Biochemist: What are the two sequences?

Structural biologist: The target, a DUF1801 domain-containing protein or one domain of it, is: MPDRYRAVGERLHEIIKASSLALTPKVWYGMPGYAKDGKVVVFFRGAADERYMTLGFNETAHLDEGGLWPTAYALKELTAVEEAKIIEIVKRAVG

The starting design, a 77-residue minibinder, is: MKKLNSSMTAEEYFREVLKQSPEAREAVLKSKDVGEAADIVFNAAVEILGDEDKALLLAMKFAEEIEKFYERLKREN

The two are predicted to dock like this:
């Protein structure tokens, strides 16, 4: 992970892991990911040539809402506001 | 054998993982791309350390250098 995203990634690791005891850290297609029952639910990416990090959710995430819902978020900044939102989303995604 | 830790350079870290896990080295050499290699190195580091958290933090720290290491390793073999 590029230096400019590494500190954010380390903080993301802390808050995602704290959101649920059911999640196990993994590297998944070269990205930090978090698995429940052996299946990755949430992952993040921050490439040097990208202008923001991506926080993504696989189909195993319990985020269904109507006929259309987001499965990925752009993350430019990780303040207390973003942290609180991410914790809520991850808790819901894990179920 | 050296302890895997964040004080290592990326090259030292990746080579030590593959030194301590010949199975991972073989799998990396057979892998199709750097993404697959990153997964293999992480899993080997988990086995060596007994700690998924520490292994993931090291993977994040050294992620920028794995592509260069992978290309060198493939070229040498």
């Amino acid at each position: 992970m590029p230096d400019r995203y590494r500190a954010v990634g380390e903080r993301l690791h802390e808050i995602i892991k704290a959101s649920s005891l059911a999640l196990t850290p993994k590297v998944w297609y070269g990205m930090p990911g978090y698995a429940k029952d052996g299946k990755v639910v949430v992952f993040f990416r921050g490439a040097a040539d990208e202008r923001y990090m991506t926080l993504g959710f696989n189909e195993t995430a319990h985020l269904d809402e109507g006929g259309l819902w987001p499965t990925a978020y752009a993350l430019k900044e990780l303040t207390a506001v973003e942290e609180a939102k991410i914790i809520e989303i991850v808790k819901r995604a894990v179920g | 054998m050296k302890k895997l830790n964040s004080s290592m350079t990326a090259e030292e870290y990746f080579r030590e993982v593959l030194k301590q896990s010949p199975e991972a080295r073989e799998a990396v050499l057979k892998s199709k791309d750097v993404g697959e290699a990153a997964d293999i190195v992480f899993n080997a580091a988990v086995e060596i350390l007994g700690d998924e958290d520490k292994a993931l933090l090291l993977a994040m720290k050294f992620a920028e250098e794995i592509e260069k290491f992978y290309e060198r390793l493939k070229r040498e073999n």

Biochemist: Where do they meet?

Structural biologist: The binder's third helix lies along the target's strand and loop from Lys26 to Gly30. Its fourth covers the target's N-terminus, the helical stretch from Arg6 to Lys17, and strand residues including Pro25, Pro32, Tyr34 and Phe44. Every structure and outcome here comes from computational prediction, with nothing measured in a lab.

Biochemist: Each round mutates the incumbent, the best design so far. What happens with K61N?

Structural biologist: Binder Lys61, in the fourth helix, rests against target Arg6 despite their like charges. The modelled interface deteriorates, so lysine stays. Asparagine hardly reaches Arg6, suggesting that the long chain's packing outweighs the repulsion.

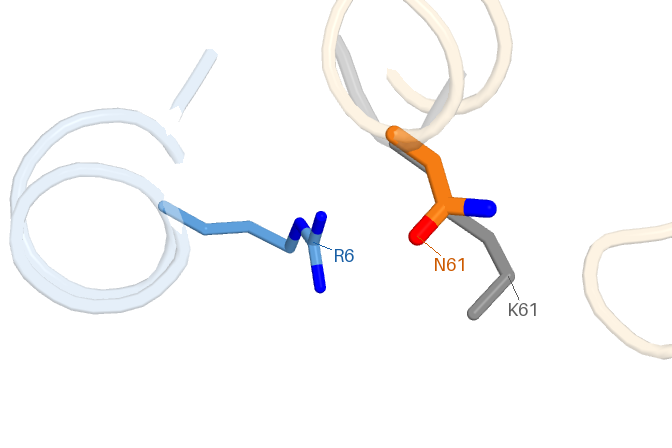
K61N beside target Arg6, with the old side chain gray, the new one orange and target residues blue. In every panel, a dashed line is a polar contact in that particular model; the text follows the consensus of the predictions, so the two can differ.

Biochemist: And E64M, one turn along?

Structural biologist: Binder Glu64 lies against target Met1 and Pro2. With this mutation the modelled interface deteriorates. Methionine keeps only the Met1 contact, so losing Pro2 may be the cost.

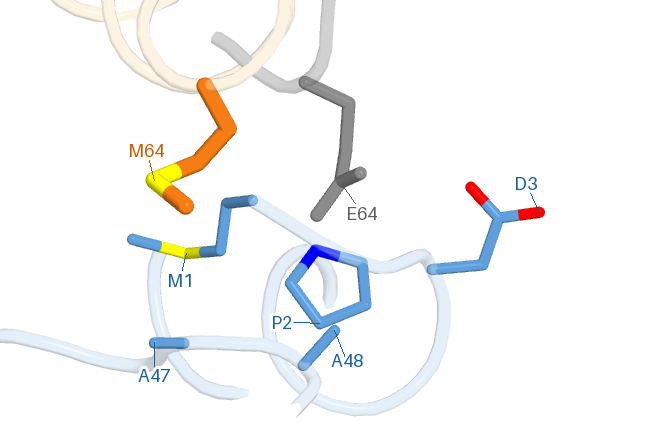
E64M with target Met1, Pro2 and Asp3.

Biochemist: What about G35Y, D39I and F42E together?

Structural biologist: All are in the binder's third helix. Gly35 grazes target Tyr29 and Gly30. Asp39 packs against target Val27 and Trp28 and hydrogen-bonds to the backbone of Tyr29 and Gly30, while Phe42 covers target Lys26 and Val27. The modelled interface deteriorates sharply, leaving no reliable pose. Isoleucine cannot make those side-chain hydrogen bonds and glutamate replaces a hydrophobic ring with a charge, but the blame cannot be divided.

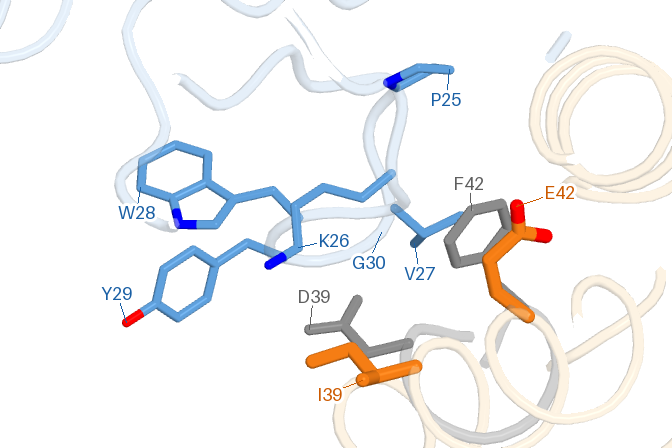
D39I and F42E along target Pro25 to Gly30.

Biochemist: What does M1S do?

Structural biologist: The binder's own Met1 sits in a loop with no lasting target contact. The modelled interface improves, making this the incumbent. Serine makes no steady contact either, and binder Met60 loses a backbone hydrogen bond to target Met1. The contacts don't explain the gain.

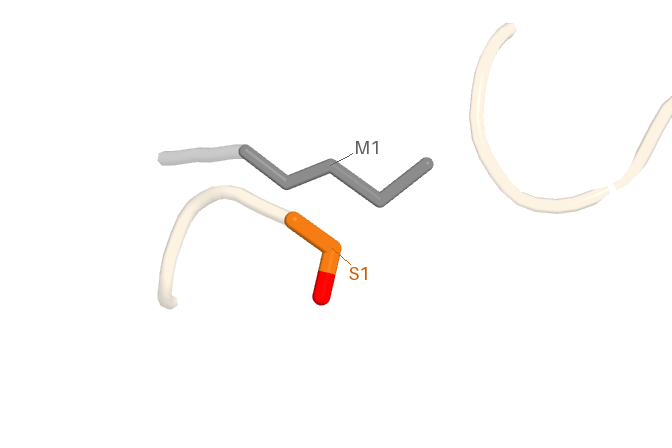
M1S, with no target residue near enough to draw.

Biochemist: How does A59K fare?

Structural biologist: Binder Ala59, in the fourth helix, just brushes target Val27. The modelled interface deteriorates badly, and the binder has no dependable placement. A long, charged side chain probably cannot fit beside that valine.

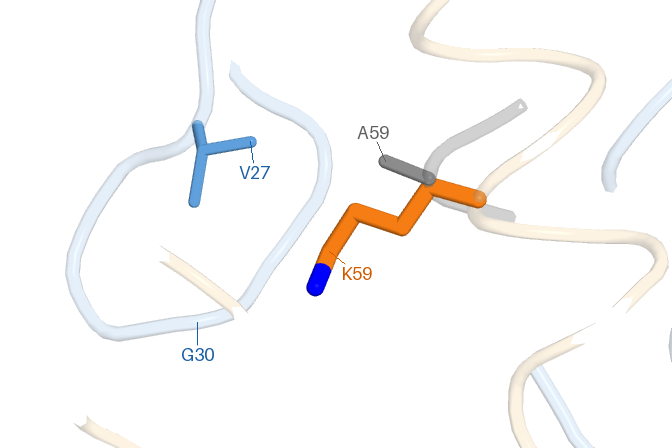
A59K near target Val27 and Gly30.

Biochemist: Suppose we combine D39N, F42L and E64Q.

Structural biologist: Binder Asp39 and Phe42 hold the target's Lys26 to Gly30 stretch as before. Binder Glu64 now touches target Pro2 and hydrogen-bonds to the backbone of Asp3, close to its like charge. The modelled interface deteriorates steeply, with no trustworthy pose. These mild-looking swaps remove two charges and an aromatic ring, and any of those losses could matter.

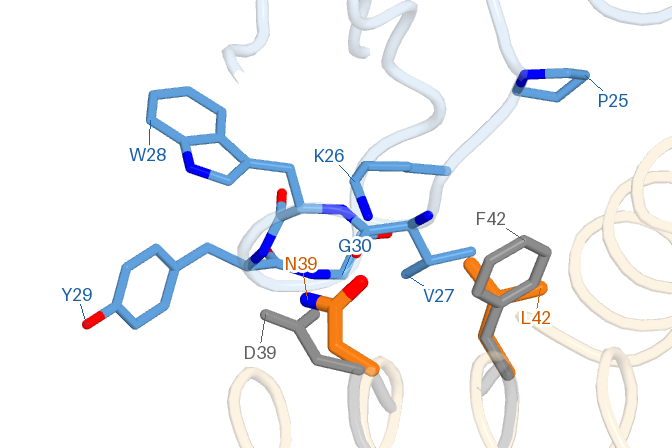
D39N and F42L, laid onto the earlier design's pose, along target Pro25 to Gly30.

Biochemist: What about G35K alone?

Structural biologist: Binder Gly35 only skims target Tyr29 and Gly30. Here the modelled interface improves, and Lys35 joins Ser1 in the incumbent. Lysine packs against Tyr29, its flexible hydrocarbon stem plausibly supplying a surface that glycine lacks.

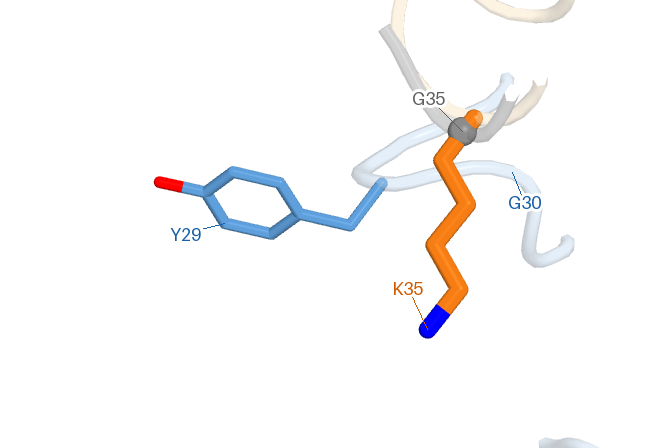
G35K beside target Tyr29 and Gly30.

Biochemist: And A63S?

Structural biologist: Binder Ala63, in the fourth helix, sits against target Met1. The modelled interface deteriorates. Serine scarcely touches that methionine, and binder Glu64 loses target Pro2, although binder Phe62 gains a backbone hydrogen bond to target Met1. A hydroxyl seems less suited than a plain methyl to this greasy neighbor.

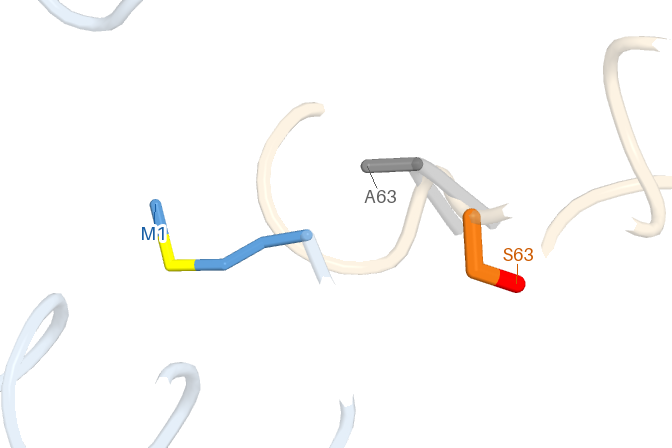
A63S beside target Met1.

Biochemist: What comes of E52A?

Structural biologist: Binder Glu52, early in the fourth helix, leans on target Thr24 and Pro25. This round, the modelled interface deteriorates. Alanine keeps only Pro25, which binder Phe42 now touches too. The missing acid group may matter, perhaps because target Lys26 is nearby, though no salt bridge is seen.

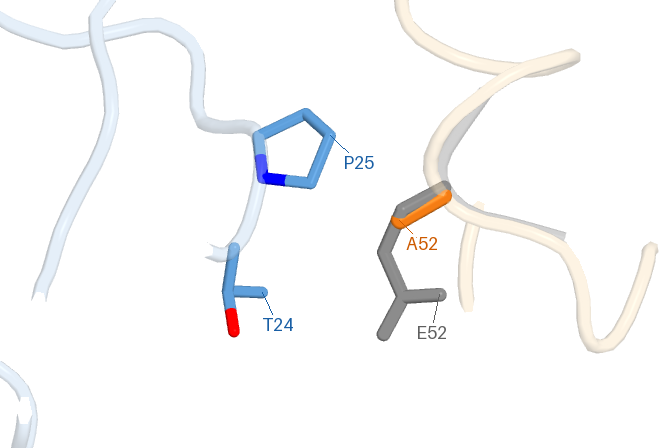
E52A with target Thr24 and Pro25.

Biochemist: And E65G?

Structural biologist: Binder Glu65, in the same helix, has no persistent target contact. The modelled interface is essentially unchanged, so the incumbent stands. Glycine makes no steady contact either, though binder Lys61 gains a backbone hydrogen bond to target Arg6. This side chain apparently contributes little.

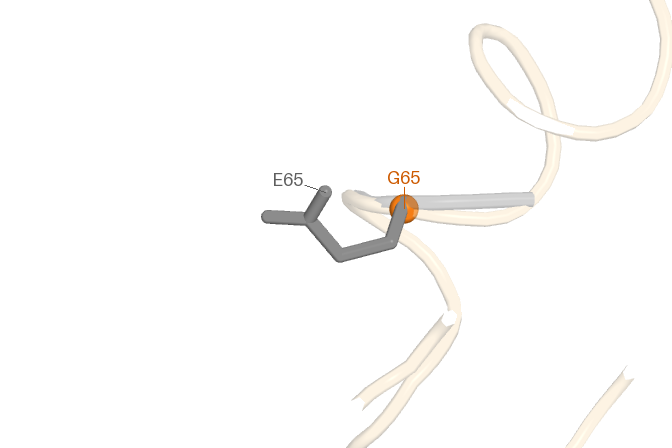
E65G, with no target residue near enough to draw.

Biochemist: What happens with L57A?

Structural biologist: Binder Leu57, midway along that helix, packs against target Glu10 and His13. The modelled interface deteriorates severely. Alanine holds neither, and a new contact between binder Met60 and target His13 doesn't compensate. Leucine's bulk probably fills the space between the two helices.

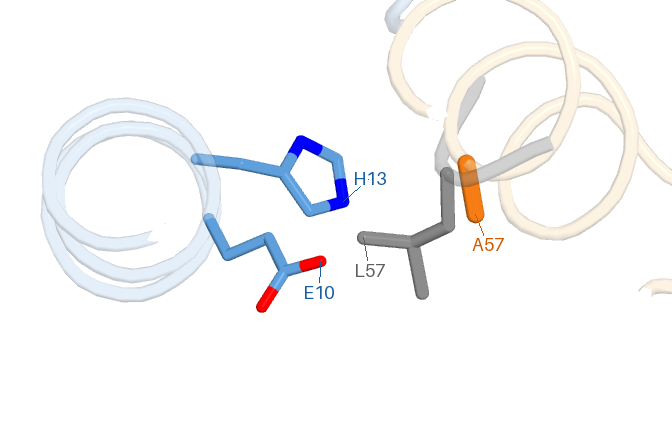
L57A facing target Glu10 and His13.

Biochemist: How about F42M by itself?

Structural biologist: Binder Phe42 lies over target Lys26 and Val27. The modelled interface deteriorates drastically, and no convincing pose remains. Hydrophobicity alone seems insufficient, so the broad, flat ring is probably what suits this strand. Losing it could also account for both earlier triple mutants, without clearing their other mutations.

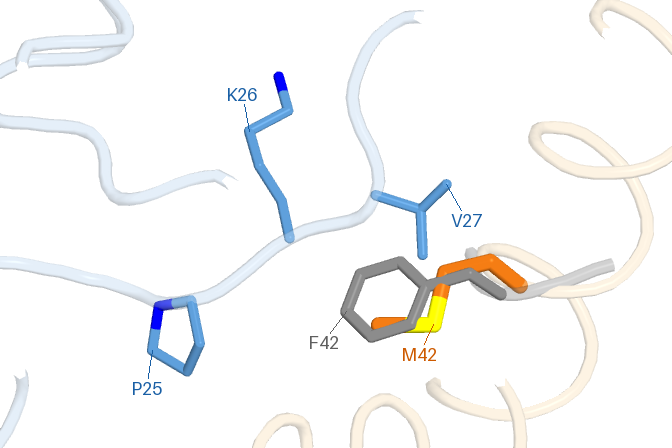
F42M over target Pro25, Lys26 and Val27.

Biochemist: And K35Y?

Structural biologist: Binder Lys35 rests on target Tyr29. Against the incumbent, the modelled interface deteriorates. Tyrosine still touches Tyr29, and binder Glu64 picks up target Met1, but binder Asp39 loses target Trp28 and its hydrogen bonds to the Tyr29 and Gly30 backbone. The rigid ring may displace a loop that flexible lysine accommodates.

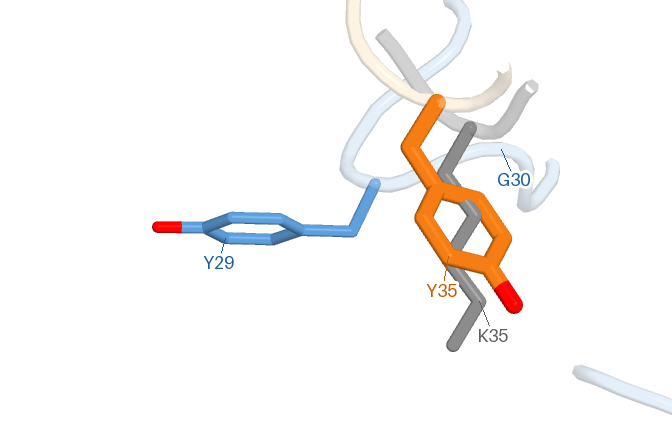
K35Y beside target Tyr29 and Gly30.

Biochemist: What does E64G do?

Structural biologist: Binder Glu64 contacts target Pro2 and the backbone of Asp3. With glycine, the modelled interface deteriorates. It only grazes target Met1, and binder Ala63 loses that residue too. As with methionine here, the Pro2 contact disappears, so glutamate likely helps seat the target's N-terminus.

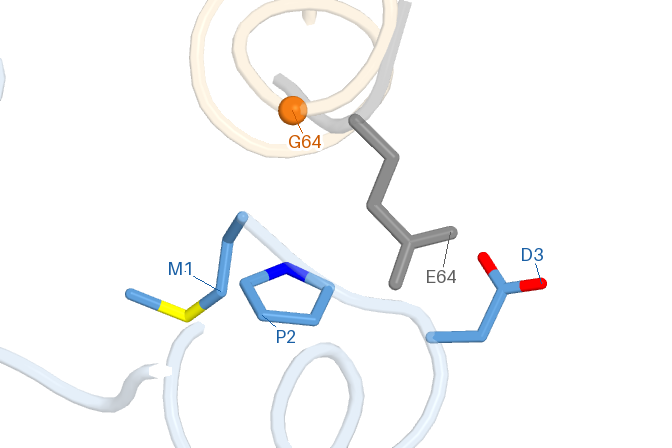
E64G with target Met1, Pro2 and Asp3.

Biochemist: And D53M?

Structural biologist: Binder Asp53, in the fourth helix, packs against target Lys17 and forms a salt bridge with it. The modelled interface deteriorates greatly, with no credible pose. Methionine cannot pair with that charge, which suggests the bridge is an anchor.

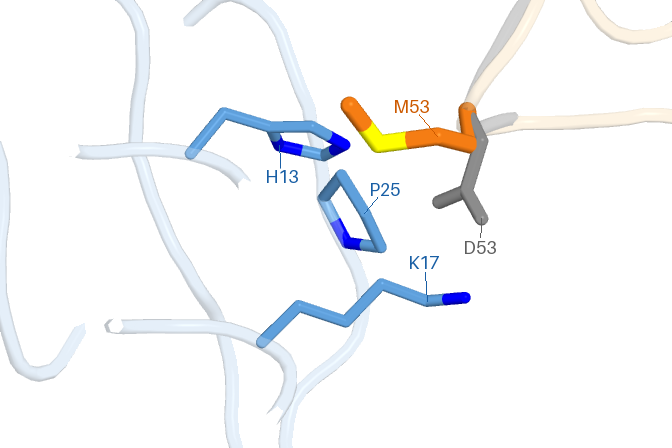
D53M, laid onto the earlier design's pose, near target His13, Lys17 and Pro25.

Biochemist: What about D33S, N43D and E52D together?

Structural biologist: Binder Asp33, in a loop, and Asn43, in the third helix, have no stable target contacts, while Glu52 touches target Thr24 and Pro25. The modelled interface improves, and all three enter the incumbent. Ser33 still makes no steady contact, Asp43 brushes target Lys26, and Asp52 keeps only Pro25. Binder Phe42 gains target Pro25 and Asp53 hydrogen-bonds to target His13, which binder Leu57 lets go. Acids near Lys26 may help, but no single mutation can be credited.

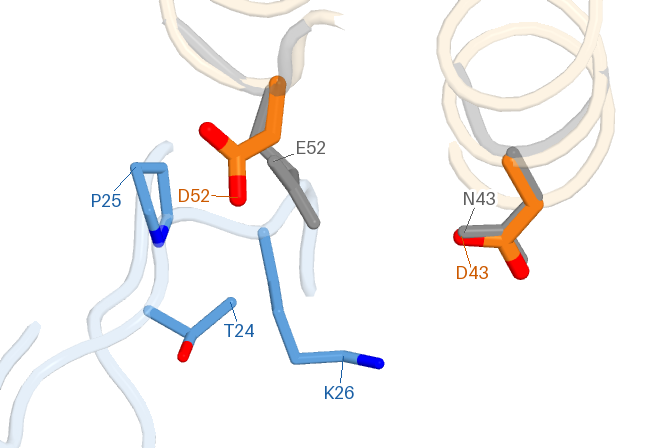
E52D and N43D near target Thr24, Pro25 and Lys26.

Biochemist: Which design is best overall?

Structural biologist: That one, carrying M1S, D33S, G35K, N43D and E52D. Its modelled interface is confidently placed and greatly improved over the start. Its sequence is: SKKLNSSMTAEEYFREVLKQSPEAREAVLKSKSVKEAADIVFDAAVEILGDDDKALLLAMKFAEEIEKFYERLKREN

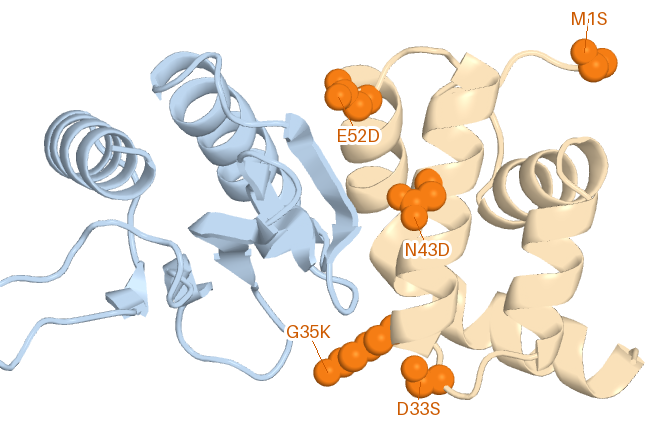
The final complex, with the target pale blue, the binder pale orange and side chains that differ from the start as orange spheres.

Biochemist: So what does this target want from a binder?

Structural biologist: The predictions most strongly favor an aromatic ring at binder position 42 over target Pro25 to Val27, an acid at 53 paired with target Lys17, a leucine-sized hydrophobe at 57 against the target's helix, and a small residue at 59. Binder Asp39 hydrogen-bonds to the target's loop backbone, though it is never mutated alone. Binder Leu56 and Met60 provide broad hydrophobic packing around target Pro32, but neither is varied.

Around that core, the predictions favor binder lysines at 35 and 61 against target Tyr29 and Arg6, an acid at 52, and Ala63 and Glu64 against the target's N-terminus. They disfavor a rigid ring at 35, a long charged chain at 59, a hydroxyl at 63, shrinking 57, and giving up Phe42 or Asp53. Nearby like charges are not automatically worth removing, since binder Lys35, Lys61 and Glu64 all have one in the best modelled interface.